The target is dTDP-glucose pyrophosphorylase from Lactobacillaceae.

Target sequence: MDKVILDPNILRKYTLNKYIEAERKNRYIAADLKRKATAYARDVFLQAITYNVSFSWPTKLKFDWYLPDRRIDPDNWTFTQKFIFDGMQRAQIGKRVFLDNDNVKNIKGFDHDFYVDKENPRLEIYEMEVVHEI

Starting minibinder: QNLWFYMEYLSHYPEERLIKAYNEVFEEYEELKEKLKSDKLSKDERIDLEDRIKALKIMLKVLEEYIEKKRKEKQ

Folding the sequences together gives this model.
């Protein structure tokens, strides 16, 4: 199963609380935070395209979080999904784009599970296997 | 400073595959530099293109390093 790996130690800069704090300070700080988070995600999915890692849209997505510790709540982590989808849409090499649009047509759902792995912190994103049971 | 490269994939790729990836990234890099010349870009579009070009330059440098590594392994 092909998967894309992101770094929670980078994503922790862009959690919900970080974004709210930036918005309260001023719009330029919030805009800069959004740009940086989106750019990080874009660069990860650019590598995925280059290495022929792709998702078959439409699909459901699984997010497996291996966190470095328990200090940040799950809802703060899942907020970063906004920037991850924006990054997928901005990741393009030639005519190949990782995700052309983050709408209900392409994204049928997503699940998030959380674990702790201090030795190898990571976020793994992959297609959920197509099982049409239930 | 970038951990977004998945190093396991690169270390297993043969030289031919790395060269193909390099050429694809280089073509996109050149295409975006050409788009940057347009007078029709908004401020946000220009910033986005500049960021994408920077990312592609880093990818080219990393691929070049791995291509050189593979060539030395053949000696």
């Amino acid at each position: 199963m092909d998967k894309v790996i992101l770094d929670p130690n980078i994503l922790r800069k862009y959690t919900l609380n970080k974004y709210i704090e930036a918005e309260r300070k001023n719009r330029y700080i919030a805009a800069d935070l959004k740009r940086k988070a989106t750019a990080y995600a874009r660069d990860v999915f650019l590598q995925a395209i280059t290495y022929n890692v792709s998702f078959s849209w439409p699909t459901k997505l699984k997010f497996d979080w291996y966190l470095p510790d328990r200090r940040i709540d799950p809802d703060n982590w899942t907020f970063t999904q906004k920037f991850i989808f924006d990054g997928m849409q901005r990741a393009q090499i030639g005519k190949r784009v990782f995700l052309d649009n983050d709408n209900v047509k392409n994204i049928k759902g997503f699940d998030h599970d959380f674990y702790v792995d201090k030795e190898n912190p990571r976020l793994e994103i992959y297609e959920m296997e197509v099982v049409h049971e239930i | 400073q970038n951990l977004w490269f998945y190093m396991e994939y690169l270390s297993h790729y043969p030289e031919e595959r790395l060269i193909k990836a390099y050429n694809e990234v280089f073509e996109e890099y050149e295409e975006l530099k050409e788009k940057l010349k347009s007078d029709k870009l908004s401020k946000d579009e220009r910033i986005d293109l500049e960021d994408r070009i920077k990312a592609l330059k880093i990818m080219l440098k990393v691929l070049e390093e791995y291509i050189e590594k593979k060539r030395k392994e053949k000696q």

Every structure and outcome here is computed, and no affinity has been measured.

The first variant is A55K, in the binder's third helix, where Ala55 rests against the target's Asp43. Of the two, the starting design is the better predicted binder, and it stays as the running best. The variant has no reliable docked arrangement. Lysine could in principle pair with the aspartate, but there is probably too little room for it.

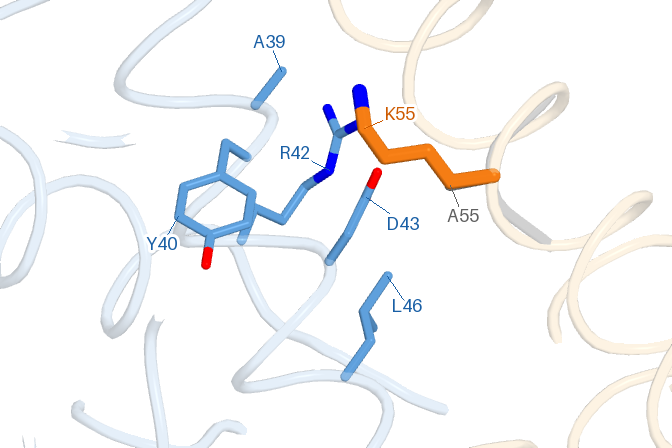
A55K overlaid on the earlier pose near target Arg42, Asp43 and Leu46, with the old side chain gray, the new one orange and target residues blue. Each close-up shows one of several predicted models, with close polar atoms joined by dashes; a bond that most other predictions lack is treated as absent in the text.

R52Y replaces a third-helix arginine that lies against the target's Arg42. It is expected to leave the complex about as strong as before, and is not kept. The tyrosine packs on target Arg42 and Leu46 and hydrogen-bonds to the backbone of Gln92, but binder Asp48 loses its salt bridge to Arg42. Gains and losses may cancel.

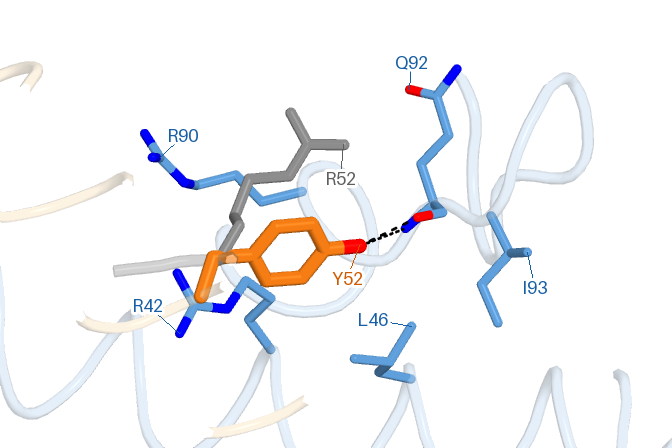
R52Y with target Arg42, Leu46 and Gln92.

D51R reverses the charge of binder Asp51, which grazes the target's Arg42 from the same helix. Relative to the running best, it seems to disfavor complex formation in the model. No convincing pose emerges, plausibly because a long cation now faces a target arginine.

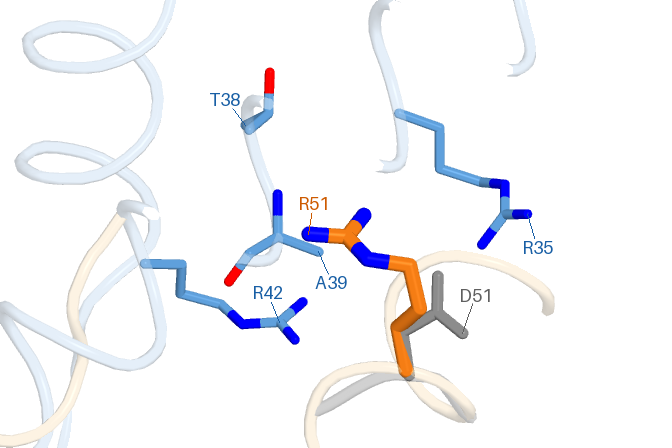
D51R overlaid on the earlier pose near target Arg35, Ala39 and Arg42.

L3K/R17E changes binder Leu3, a loop residue with no lasting target contact, and Arg17, which brushes target Tyr51 and Asn52 from the second helix. The pair weakens predicted binding. The variant cannot be placed with confidence, and such faint original contacts do not explain why.

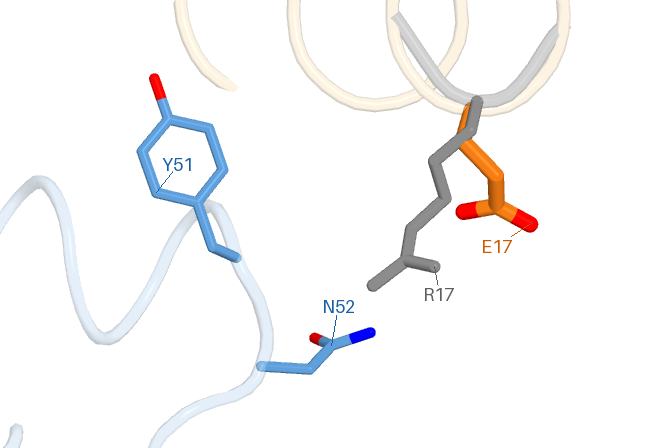
R17E overlaid on the earlier pose near target Tyr51 and Asn52.

F5I alters the binder's first helix, where Phe5 makes no consistent contact with the target. Neither the variant nor the running best is the clearly better predicted binder, so phenylalanine stays. The new isoleucine does reach the target's own Ile5, a strand residue, but this hydrophobic contact apparently brings little net gain.

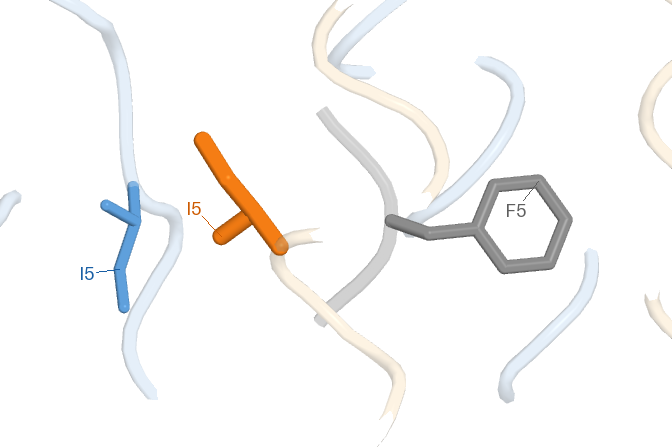
F5I beside target Ile5, with the old binder overlaid on the new pose.

E28L/D51N removes two binder carboxylates. Glu28, in the second helix, packs on target Ile93 and hydrogen-bonds to the backbone of Gly94, while Asp51 lightly touches target Arg42. The pair is expected to weaken the complex, and its pose is uncertain. Leucine cannot form the hydrogen bond and asparagine offers the arginine no countercharge, so either could be responsible.

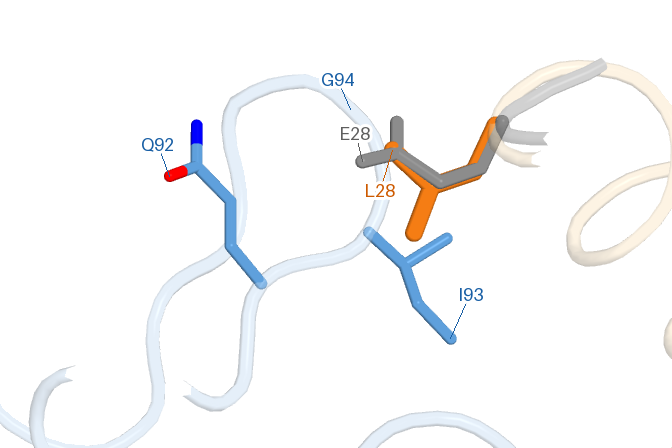
E28L overlaid on the earlier pose near target Gln92, Ile93 and Gly94.

Y6F/R17V changes two marginal binder contacts: first-helix Tyr6 skims target Ile5 and Gln47, and Arg17 skims target Tyr51 and Asn52. Against the running best, the modelled variant seems to disfavor complex formation. It has no dependable pose. Both variants lacking Arg17 have lost ground, which casts suspicion on that position without isolating it.

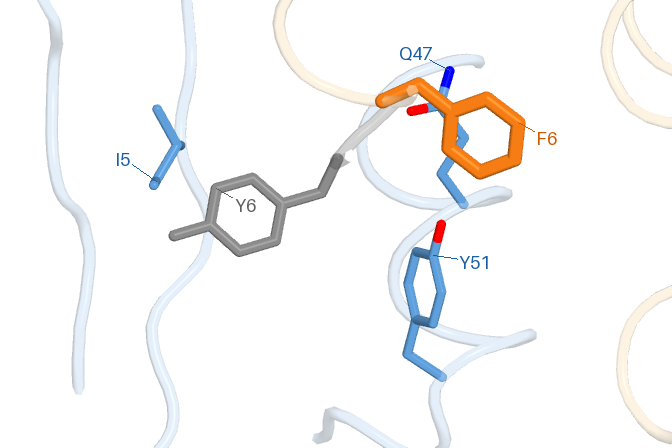
Y6F with target Ile5, Gln47 and Tyr51.

A21K lengthens a second-helix alanine that just reaches the target's Thr50. The replacement weakens predicted binding, and no clear docking is found. A long, charged side chain probably fits poorly against this largely uncharged stretch of target helix.

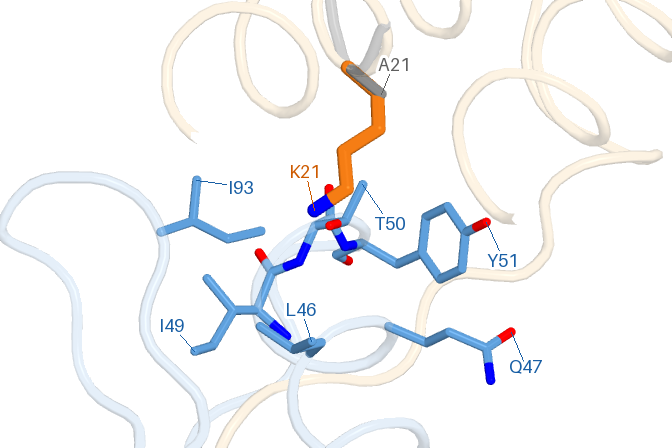
A21K overlaid on the earlier pose near target Leu46, Thr50 and Tyr51.

I47L/A55G acts on the binder's third helix, where Ile47 grazes target Arg35 and Ala55 packs on target Asp43. Of the two designs, the variant is the better predicted binder and becomes the running best. Leu47 now packs on Arg35, while Gly55 hardly meets Asp43. Binder Asp51 gains contact with target Ala39, and binder Phe5 with target Lys3 and Val4. Less bulk at position 55 may let the helix settle closer, consistent with the lysine result, though the leucine could equally account for the gain.

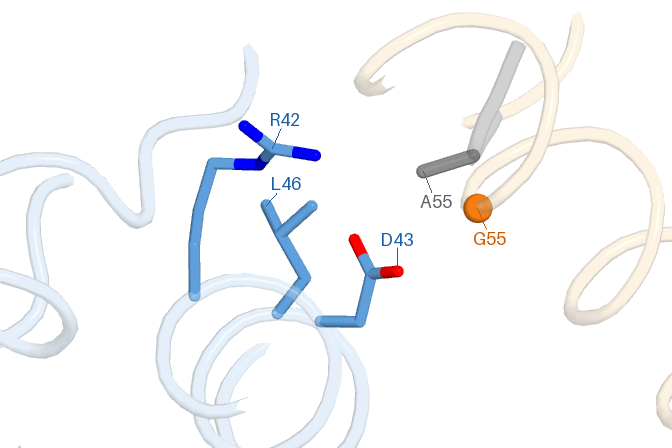
A55G with target Arg42, Asp43 and Leu46.

A21R/R52Q replaces binder Ala21, at the edge of target Thr50, and binder Arg52, which packs on target Arg42. The pair is expected to weaken the complex greatly, and yields no trustworthy pose. Arginine at 21 probably crowds the site as lysine did, while glutamine at 52 may offer less packing surface than arginine or tyrosine.

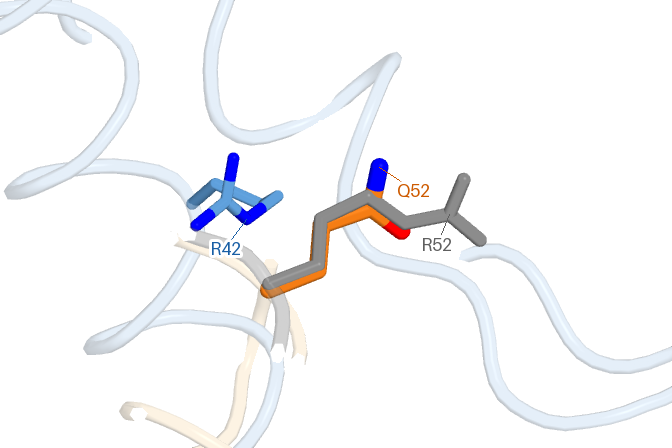
R52Q overlaid on the earlier pose near target Arg42.

Y6F/Y13F removes two binder hydroxyls. Tyr6 now packs on target Gln47 and Tyr51. Tyr13, in a loop, packs on target Tyr51 and Asn52 and hydrogen-bonds to Asn52 and the Tyr51 backbone. Relative to the running best, the pair seems to favor complex formation in the model, and it is carried forward. Phe6 keeps both contacts and Phe13 still packs on Tyr51, although the hydrogen bonds disappear. Binder Phe5 also leaves target Lys3 and Val4, and binder Leu10 leaves Tyr51. These losses do not explain the gain, but ring packing may matter more here than hydroxyls, which are costly to bury. The result also points further toward R17V in the earlier pairing with Y6F.

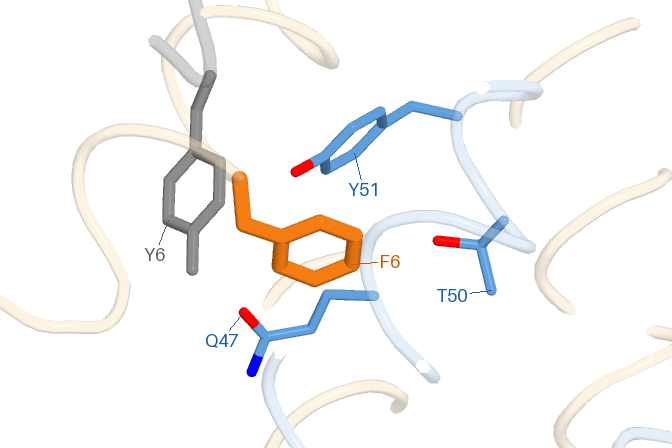
Y6F with target Gln47, Thr50 and Tyr51.

F5Y/E28L changes binder Phe5, now against target Ile5, and binder Glu28, which holds target Ile93 and the Gly94 backbone. Together they sharply weaken predicted binding. Tyr5 still meets Ile5, and Leu28 packs on target Leu46 and Ile93 but gives up the Gly94 hydrogen bond. Binder Tyr9 loses target Tyr51, binder Asp51 loses a backbone hydrogen bond with target Arg42, and binder Arg52 comes close to that like charge. The added hydrophobic contact apparently fails to offset these changes, though the tyrosine may share the blame.

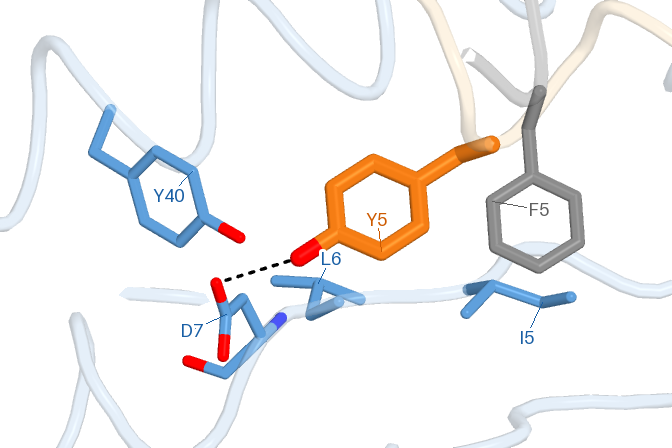
F5Y with target Ile5, Asp7 and Tyr40.

Q1Y/F13I replaces the binder's terminal Gln1, which brushes target Asp7, and Phe13, which packs on target Tyr51. Of the two designs, the running best is the better predicted binder. Tyr1 packs on target Ile10, Tyr40 and Asp43 and hydrogen-bonds to Asp43, but Ile13 holds no stable contact. Losing the ring against Tyr51 may outweigh the new contacts at a presumably flexible chain end.

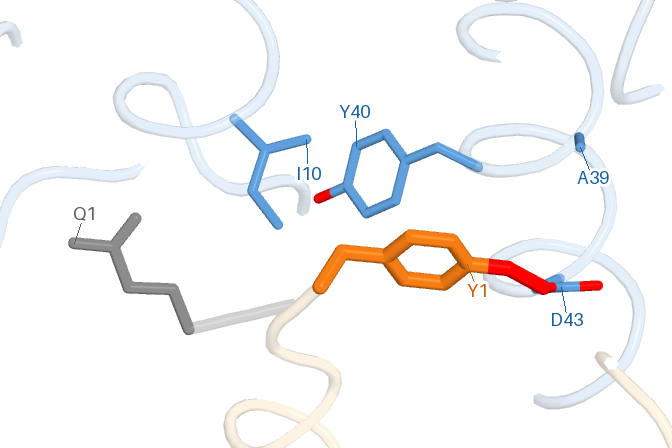
Q1Y near target Ile10, Tyr40 and Asp43, with the old binder overlaid on the new pose.

F5T/R52Q puts polar, uncharged residues in place of binder Phe5, on target Ile5, and binder Arg52, on target Arg42. It is expected to weaken the complex severely, and no credible pose results. Threonine's hydroxyl is probably a poor partner for isoleucine, but R52Q has now appeared in two large losses, so the cause remains open.

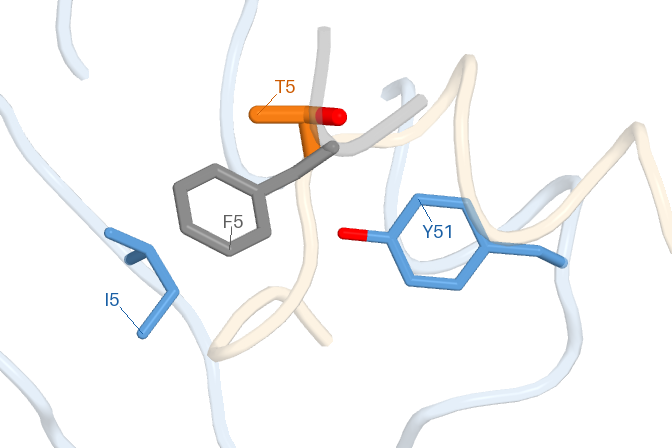
F5T overlaid on the earlier pose near target Ile5 and Tyr51.

F5V shrinks the same binder phenylalanine that lies on target Ile5. Relative to the running best, it seems to favor the modelled complex, and it is kept. Val5 retains the contact, and binder Trp4 now packs on Ile5 too. A compact nonpolar residue may make room for the tryptophan. Isoleucine's neutral result could reflect its extra carbon or the different design in which it was tried.

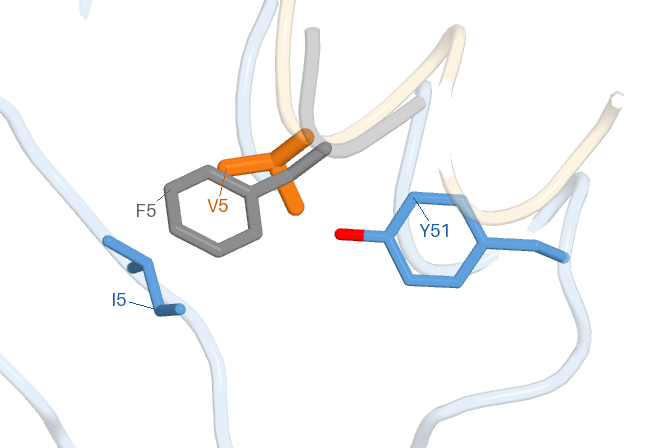
F5V with target Ile5 and Tyr51.

Y9H replaces a first-helix tyrosine that packs on target Tyr51 and Val53. It greatly weakens predicted binding and is not adopted. His9 keeps no regular target contact, and binder Trp4 comes away from target Ile5, although binder Leu10 regains Tyr51. The smaller, more polar ring probably cannot cover this hydrophobic patch.

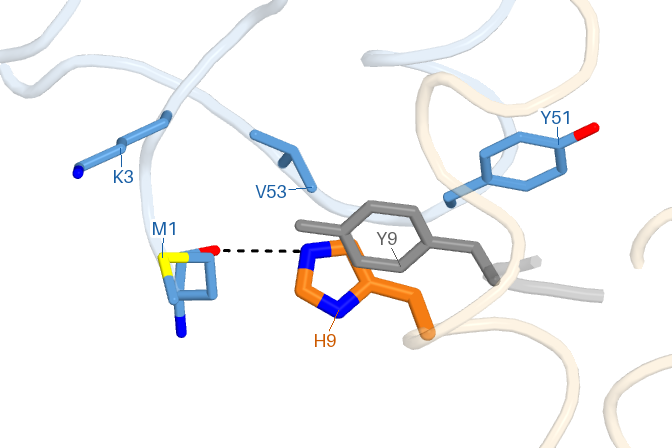
Y9H with target Lys3, Tyr51 and Val53.

The best design overall carries F5V/Y6F/Y13F/I47L/A55G. It has a confidently modelled interface and is predicted to bind far better than the start.

Final sequence: QNLWVFMEYLSHFPEERLIKAYNEVFEEYEELKEKLKSDKLSKDERLDLEDRIKGLKIMLKVLEEYIEKKRKEKQ

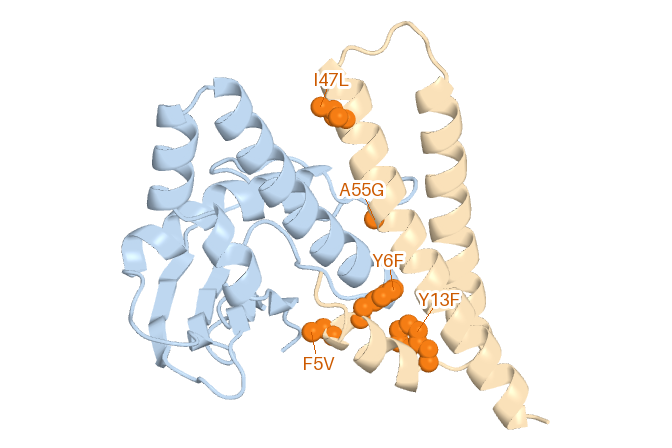
The final complex, with the target pale blue, the binder pale orange and side chains that differ from the start as orange spheres.

The predictions favor large aromatic rings around the target's Tyr51, supplied by binder Phe6, Tyr9 and Phe13, with Tyr9 also covering target Val53. Target Ile5 suits a compact nonpolar residue at binder position 5 alongside Trp4. Binder Met59 lies across target Leu46, Gln47 and Thr50, and binder Leu47 and Arg52 pack on target Arg35 and Arg42. Acidic binder residues serve the rest: Glu24 pairs with target Arg96, Asp48 pairs with Arg90, Glu28 holds the Gly94 backbone, and Asp51 sits by Ala39 and Arg42. Met59, Glu24 and Asp48 were never varied, so their value is inferred from structure alone.

The predictions also favor small residues at binder positions 21 and 55, and argue against lysine at either, arginine at 51 and histidine at 9. Replacing Arg17, or introducing E28L, R52Q, F13I or a hydroxyl at position 5, also calls for caution, although each of these lost ground only in combination with another replacement.